# Mutating a minibinder against an acyl carrier protein

The target is acyl carrier protein from Eubacteriales.

Target sequence: MDRNEILNKLREIFSDKLKIVSNPEMVNESTNLSTDYNIDSMKVISLIVELEELFGISIDSEDITIETLTEVGKLITFIENGK

Starting minibinder: NEPLTPDEERKVGESKKKLRPILRALARIFRALRDGEDVDADEIIAELDGIIATLEEVPPDVKKVRDLAQLAQLFLDIALNLRAAWKEVAAARN

Co-folded model of the target and the binder:
Amino acid sequence: MDRNEILNKLREIFSDKLKIVSNPEMVNESTNLSTDYNIDSMKVISLIVELEELFGISIDSEDITIETLTEVGKLITFIENGK
Amino acid sequence: NEPLTPDEERKVGESKKKLRPILRALARIFRALRDGEDVDADEIIAELDGIIATLEEVPPDVKKVRDLAQLAQLFLDIALNLRAAWKEVAAARN
């Protein structure tokens, strides 16, 4: 799965599932969900659950930091590595 | 920035191990709440309070300690909000 495919799926999650982004096309690898969209803790756990279901992955607390979850470029790299 | 003592490294390692099942439990509780099932976050909250207290004994100026403490605090915030959301749902049932 390439990075653009992952990005498009994340845009759908942020817009349709989390409802934190009104214009998903503005989301890119430089986007920070915390500073640009004020993601809160409930949206973070929702994001984790949606990622596991959509990408068929198990997210382990040892593999993430807050930056991994909020910086879109880092999140894409994390998903790309299958972690 | 001074290296951590062996005891401080042990505390960090133990906290990392404790956090792993907590993330799994939080995701399970979130799914249960979404599905309208009963949830109980009290034990997880107590465990997270203990982890945070343990990490407060370790110097925060080492990046891995800061990252871990921020993650533990995030998990506590999630647990508290899940408990609050469940109490609201339970109250609406009555």

All structures and binding effects described here come from computation, and none has been measured.

## 1. L23→F

Our calculations indicate that L23→F strongly disfavors complex formation with the target. In the starting design, our first running best, L23 on binder helix 1 rests against the target's I59, D60 and S61. Phenylalanine keeps these neighbors and also reaches target I48, while binder D67 loses touch with target T65. The contacts alone do not explain so large a drop, though a rigid ring may fit poorly where leucine sat.

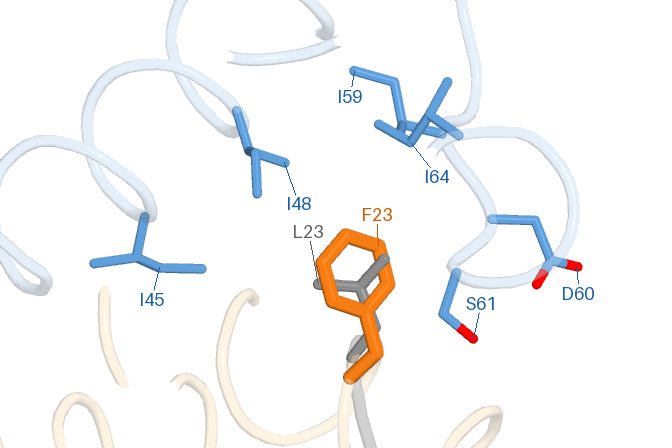
L23→F near target I48, I59, D60 and S61, with the old side chain gray, the new one orange and target residues blue. Throughout, dashed lines are the polar contacts of just the one model drawn; the text goes by what most predictions agree on, which may be fewer bonds.

## 2. L74→I

Against the target, the L74→I form is predicted to perform far worse than the running best. L74, on binder helix 3, lies against target S41 and I66. Isoleucine retains only I66, and nearby binder L71 loses target I64. The two side chains are isomers, but isoleucine branches closer to the backbone, so this site probably depends on shape as well as hydrophobicity.

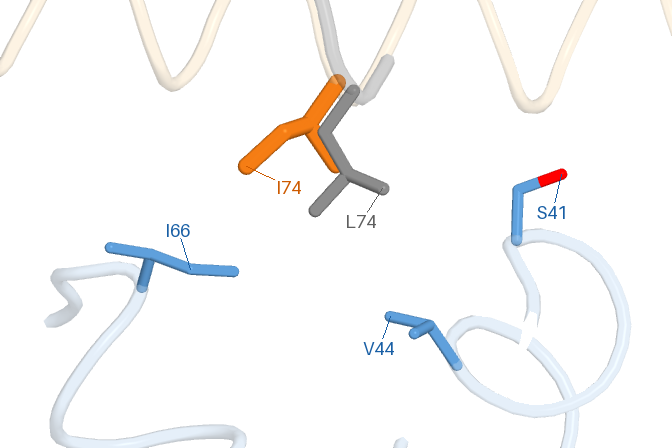
L74→I beside target S41, V44 and I66.

## 3. K16→R/L19→I

The predicted affinity of the K16→R/L19→I variant, set against the running best, comes out about even. Both positions lie on binder helix 1, where K16 grazes target S61 and E62, and L19 grazes S61. Arginine keeps a faint contact with E62, and isoleucine makes no lasting one. Conservative changes at the rim of the interface seem to have little to disturb, and the starting design stays.

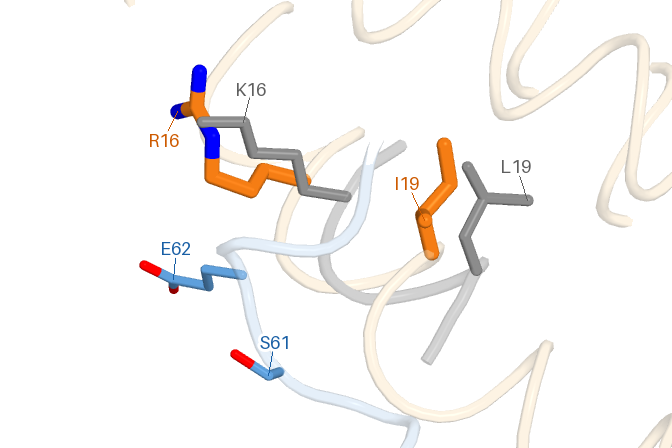
K16→R/L19→I with target S61 and E62.

## 4. L26→F/L71→S

The calculations indicate that L26→F/L71→S disfavors complex formation. On binder helix 1, phenylalanine turns the marginal contact between L26 and target I45 into a firm one. On helix 3, however, L71 had covered target S61 and I64, and the small, polar serine holds neither. Lost nonpolar packing may outweigh the gain, but this mutant cannot separate the two effects.

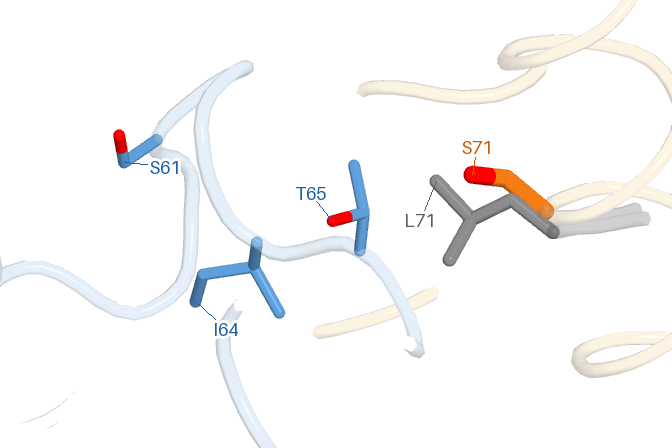
L71→S with target S61, I64 and T65.

## 5. R24→W

The R24→W form is expected to perform much worse than the running best. R24, on binder helix 1, makes a salt bridge with target E52 and a hydrogen bond to the backbone of target I59. Tryptophan leans on I59 and D60 but preserves neither polar interaction. A large neutral ring appears to be a poor substitute for arginine on this acidic surface.

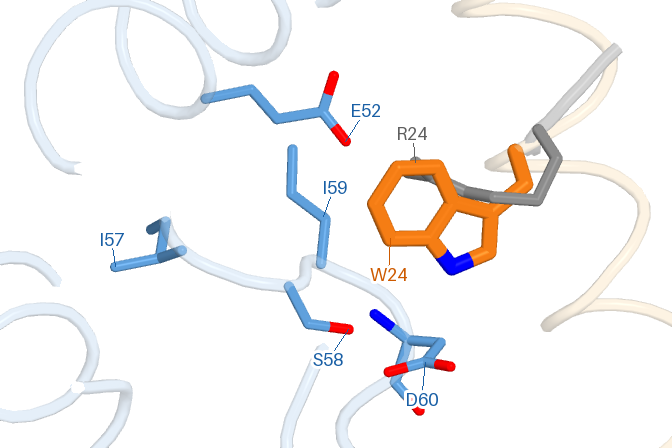
R24→W among target E52, I59 and D60.

## 6. K16→H/L82→F

In computed affinity, the K16→H/L82→F variant comes out behind the running best. Histidine settles against target E62, which K16 only brushed. On binder helix 3, phenylalanine keeps L82's contact with target M42 and adds I45. Elsewhere, binder R20 exchanges its backbone hydrogen bond with target S61 for one with D60, and binder L23 loses S61. The new contacts may come at the cost of fit elsewhere, though neither mutation can be singled out.

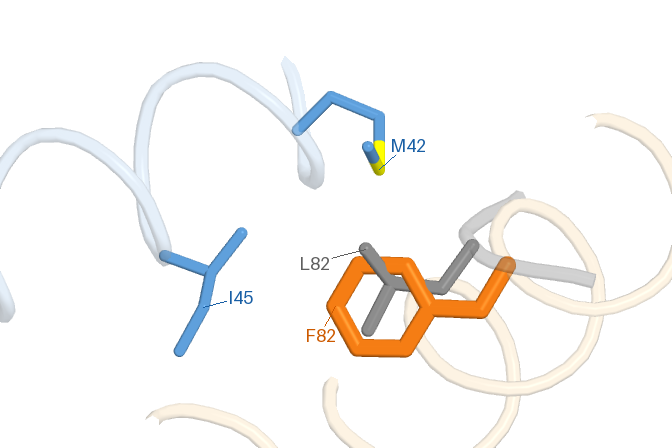
L82→F next to target M42 and I45.

## 7. L19→Q/R20→K

Our calculations indicate that L19→Q/R20→K favors complex formation. On binder helix 1, glutamine skims target S61 much as leucine did. R20 lay against target D60 and E62, formed salt bridges with both, and shared a backbone hydrogen bond with S61. In this model, lysine keeps only the bridge to E62.

Farther along the helix, binder F30 gains contact with target M42, and binder R34 gains a salt bridge to target E50. The helix may sit more favorably as a whole, since the local contacts do not account for the improvement. Both mutations are carried forward in the new running best.

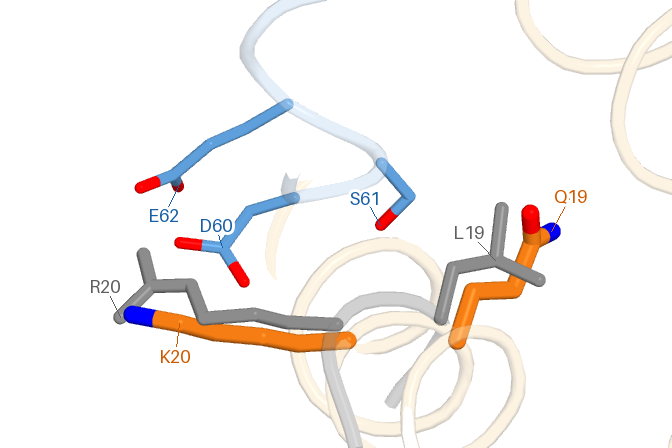
L19→Q/R20→K facing target D60, S61 and E62.

## 8. I78→V

The I78→V form is predicted to perform on a par with the running best. I78, on binder helix 3, nestles against target S41 and I45, and valine reaches both. The two residues branch at the same carbon, which may be why losing a methyl group matters little here. I78 is retained.

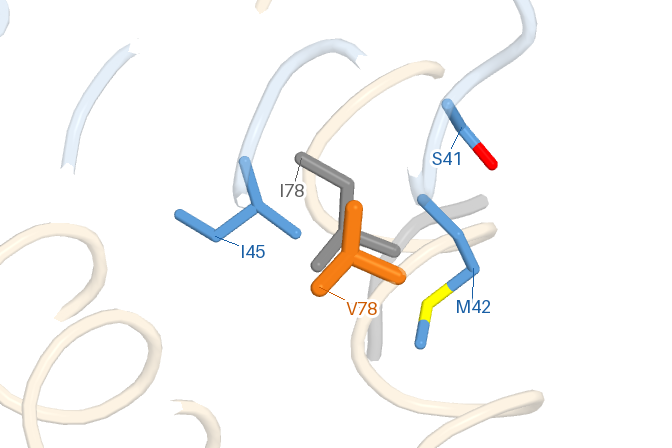
I78→V with target S41, M42 and I45.

## 9. R24→K/R34→L

Set against the running best, the R24→K/R34→L variant comes out far behind in modelled affinity. Binder R24 now pairs with target E52 and D60 and hydrogen-bonds to the I59 backbone. Lysine, despite its charge, merely lies against I59 and D60. Farther along helix 1, leucine gives up R34's salt bridges to target E50 and E53 and finds no stable partner. The loss of charge pairing is the likely cause, but its division between the two sites is unknown.

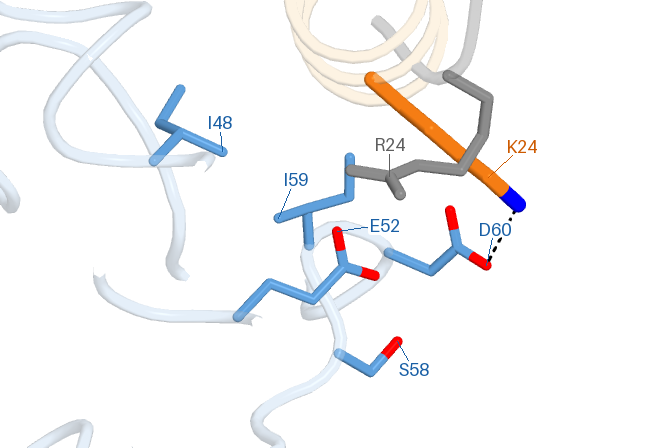
R24→K near target E52, I59 and D60.

## 10. A27→K

The calculations indicate that A27→K favors complex formation. A27, on binder helix 1, only just reaches target I45 and V49. Lysine extends along target I48, V49 and E52, makes a salt bridge with E52, and donates a hydrogen bond to the I59 backbone. It probably suits this spot because its hydrocarbon stem covers nonpolar surface while its charged tip finds polar partners. This mutant becomes the running best.

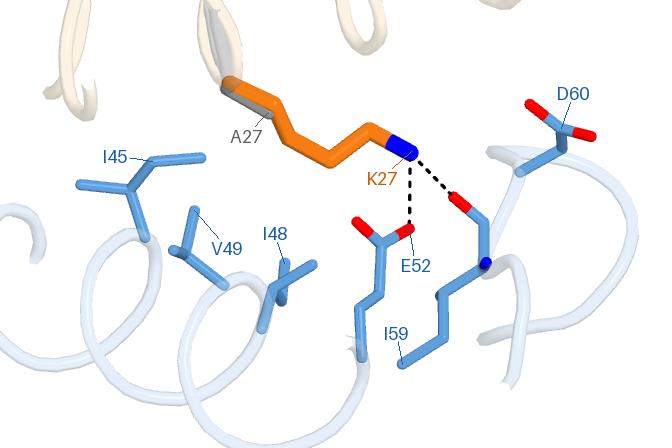
A27→K with target I48, V49, E52 and I59.

## 11. P21→G

Against the target, the P21→G form is expected to perform about as well as the running best. Neither residue at this position on binder helix 1 has a persistent target contact. Proline and glycine differ greatly in backbone flexibility, but that does not appear to carry over to the interface. P21 stays.

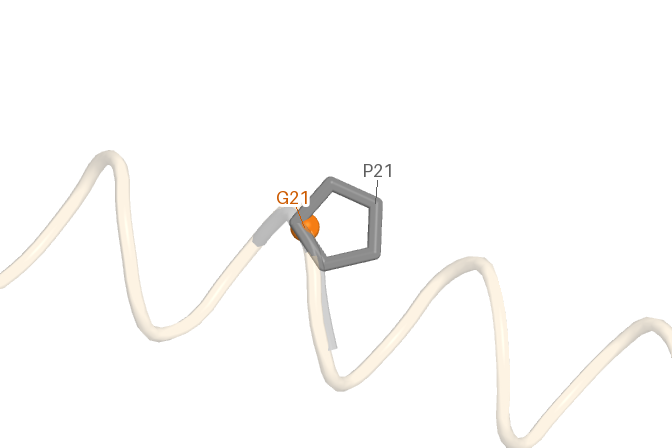
P21→G, with no target residue close enough to be drawn.

## 12. N81→G

The computed affinity of the N81→G variant comes out roughly level with the running best. N81, on binder helix 3, hydrogen-bonds to target S41 and touches M42. Glycine loses the bond and has only a glancing contact with M42, which binder F30 also loses. The hydrogen bond may be worth little because water can serve the same groups in the unbound proteins. The mutation is not kept.

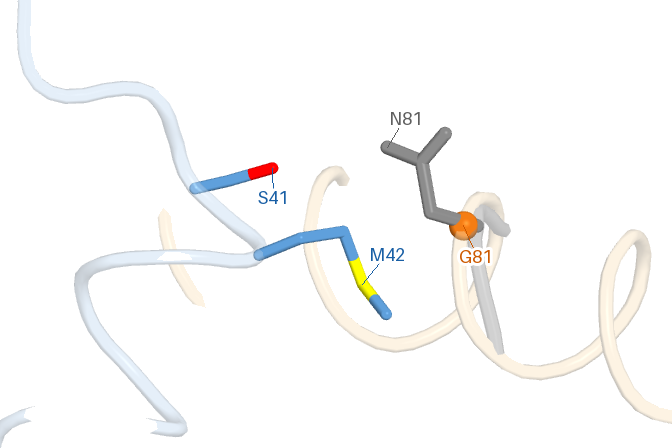
N81→G beside target S41 and M42.

## 13. Q19→L/N81→G

Our calculations indicate that Q19→L/N81→G is essentially neutral toward complex formation. Glycine gives up the same contacts as before, and the restored leucine at binder position 19 brushes target S61 just as glutamine does. Since N81→G alone is also neutral, Q19 seems dispensable in this background. That hints that R20→K mattered more in mutant 7, although it is not tested alone. The running best is unchanged.

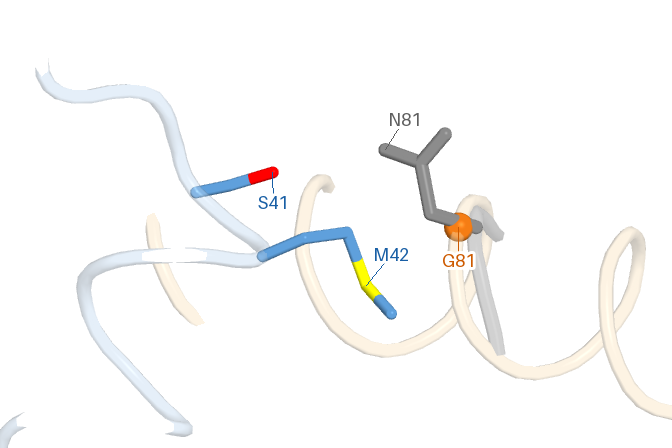
N81→G in the double mutant, with target S41 and M42.

## 14. R24→E/K27→P

The R24→E/K27→P form is predicted to perform far worse than the running best. Binder R24, which in this background pairs with target D60, becomes an acid with no steady partner. Proline touches target I45 but forfeits K27's contacts with I48, V49, E52 and I59. Binder K20 also loses D60 and its backbone hydrogen bond to S61. Charge repulsion and distortion of helix 1 by proline are both plausible contributors.

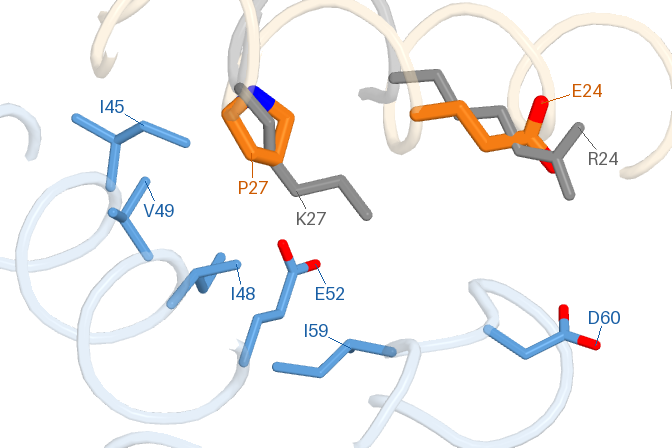
R24→E/K27→P near target I45, E52, I59 and D60.

## 15. R31→L/L71→F

In predicted affinity, the R31→L/L71→F variant falls behind the running best. On binder helix 1, leucine keeps R31's contact with target V49 but drops its salt bridges to E52 and E53. On helix 3, phenylalanine spreads beyond target I64 to S61, T65 and I66. Hydrogen bonds from binder K20 to target S61 and from binder N81 to target S41 also disappear. Wider packing apparently fails to repay the polar losses, though either mutation could be responsible.

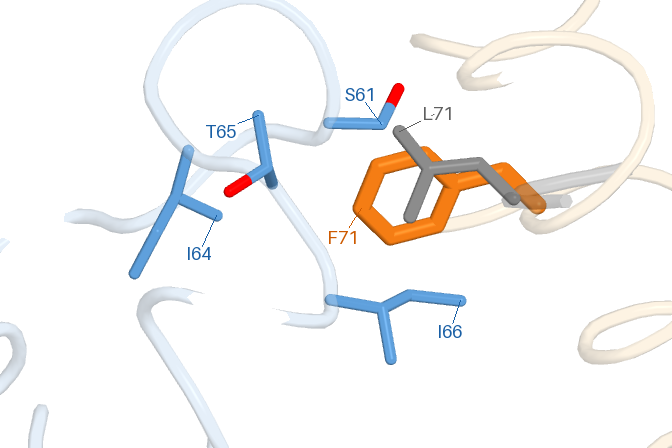
L71→F against target S61, I64, T65 and I66.

## 16. D42→N

The calculations indicate that D42→N has no appreciable effect on complex formation. Position 42 lies on binder helix 2, and neither residue there engages the target. Removing a negative charge might be expected to help against an acidic partner, but this one is probably too remote. D42 is retained.

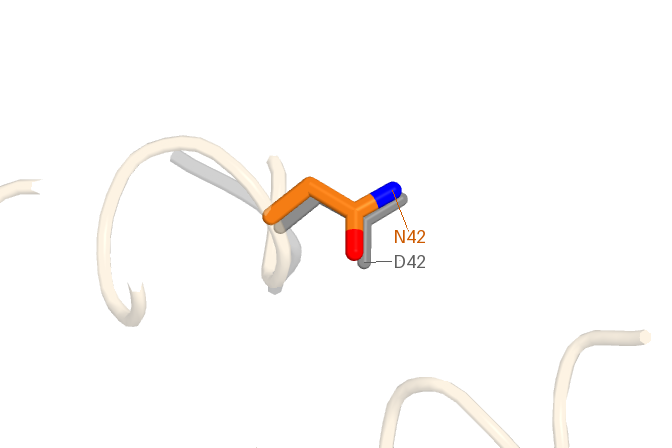
D42→N, with no target residue near enough to be shown.

## The resulting design

The best design overall is mutant 10, which carries L19→Q/R20→K/A27→K. It is predicted to bind far better than the starting design, and its interface is modelled with confidence.

Final sequence: NEPLTPDEERKVGESKKKQKPILRALKRIFRALRDGEDVDADEIIAELDGIIATLEEVPPDVKKVRDLAQLAQLFLDIALNLRAAWKEVAAARN

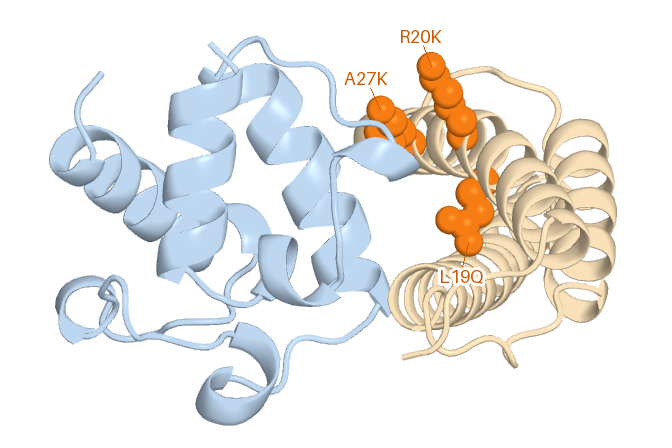
The final complex, with the target pale blue, the binder pale orange and the side chains that differ from the start as orange spheres.

## What this target wants from a binder

The predictions favor long, positively charged side chains along binder helix 1. In the final model, K20 pairs with target E62, R24 with D60, K27 with E52, R31 with E52 and E53, and R34 with E50 and E53. The clearest evidence is for lysine at 27, which combines packing with polar bonds, and for arginine at 24, where every replacement appears in a much poorer mutant. Support for K20, R31 and R34 comes from double mutants.

Alongside these charges, the models favor well-fitted nonpolar residues. Binder L23 meets target D60 and S61, and binder F30 covers target M42, I45, S46 and V49. On helix 3, L71 contacts target I64, L74 contacts S41, V44 and I66, and L82 contacts M42. Leucine is preferred to phenylalanine at 23 and to isoleucine at 74, whereas 78 accepts isoleucine or valine. The changes tried at binder positions 19, 21, 42 and 81 suggest some freedom there.

The predictions argue against giving up salt bridges, placing acid or proline on the binding face of helix 1, and enlarging side chains merely to add contact. Every mutant that introduces phenylalanine or tryptophan is predicted to bind less well, even when the ring touches more of the target.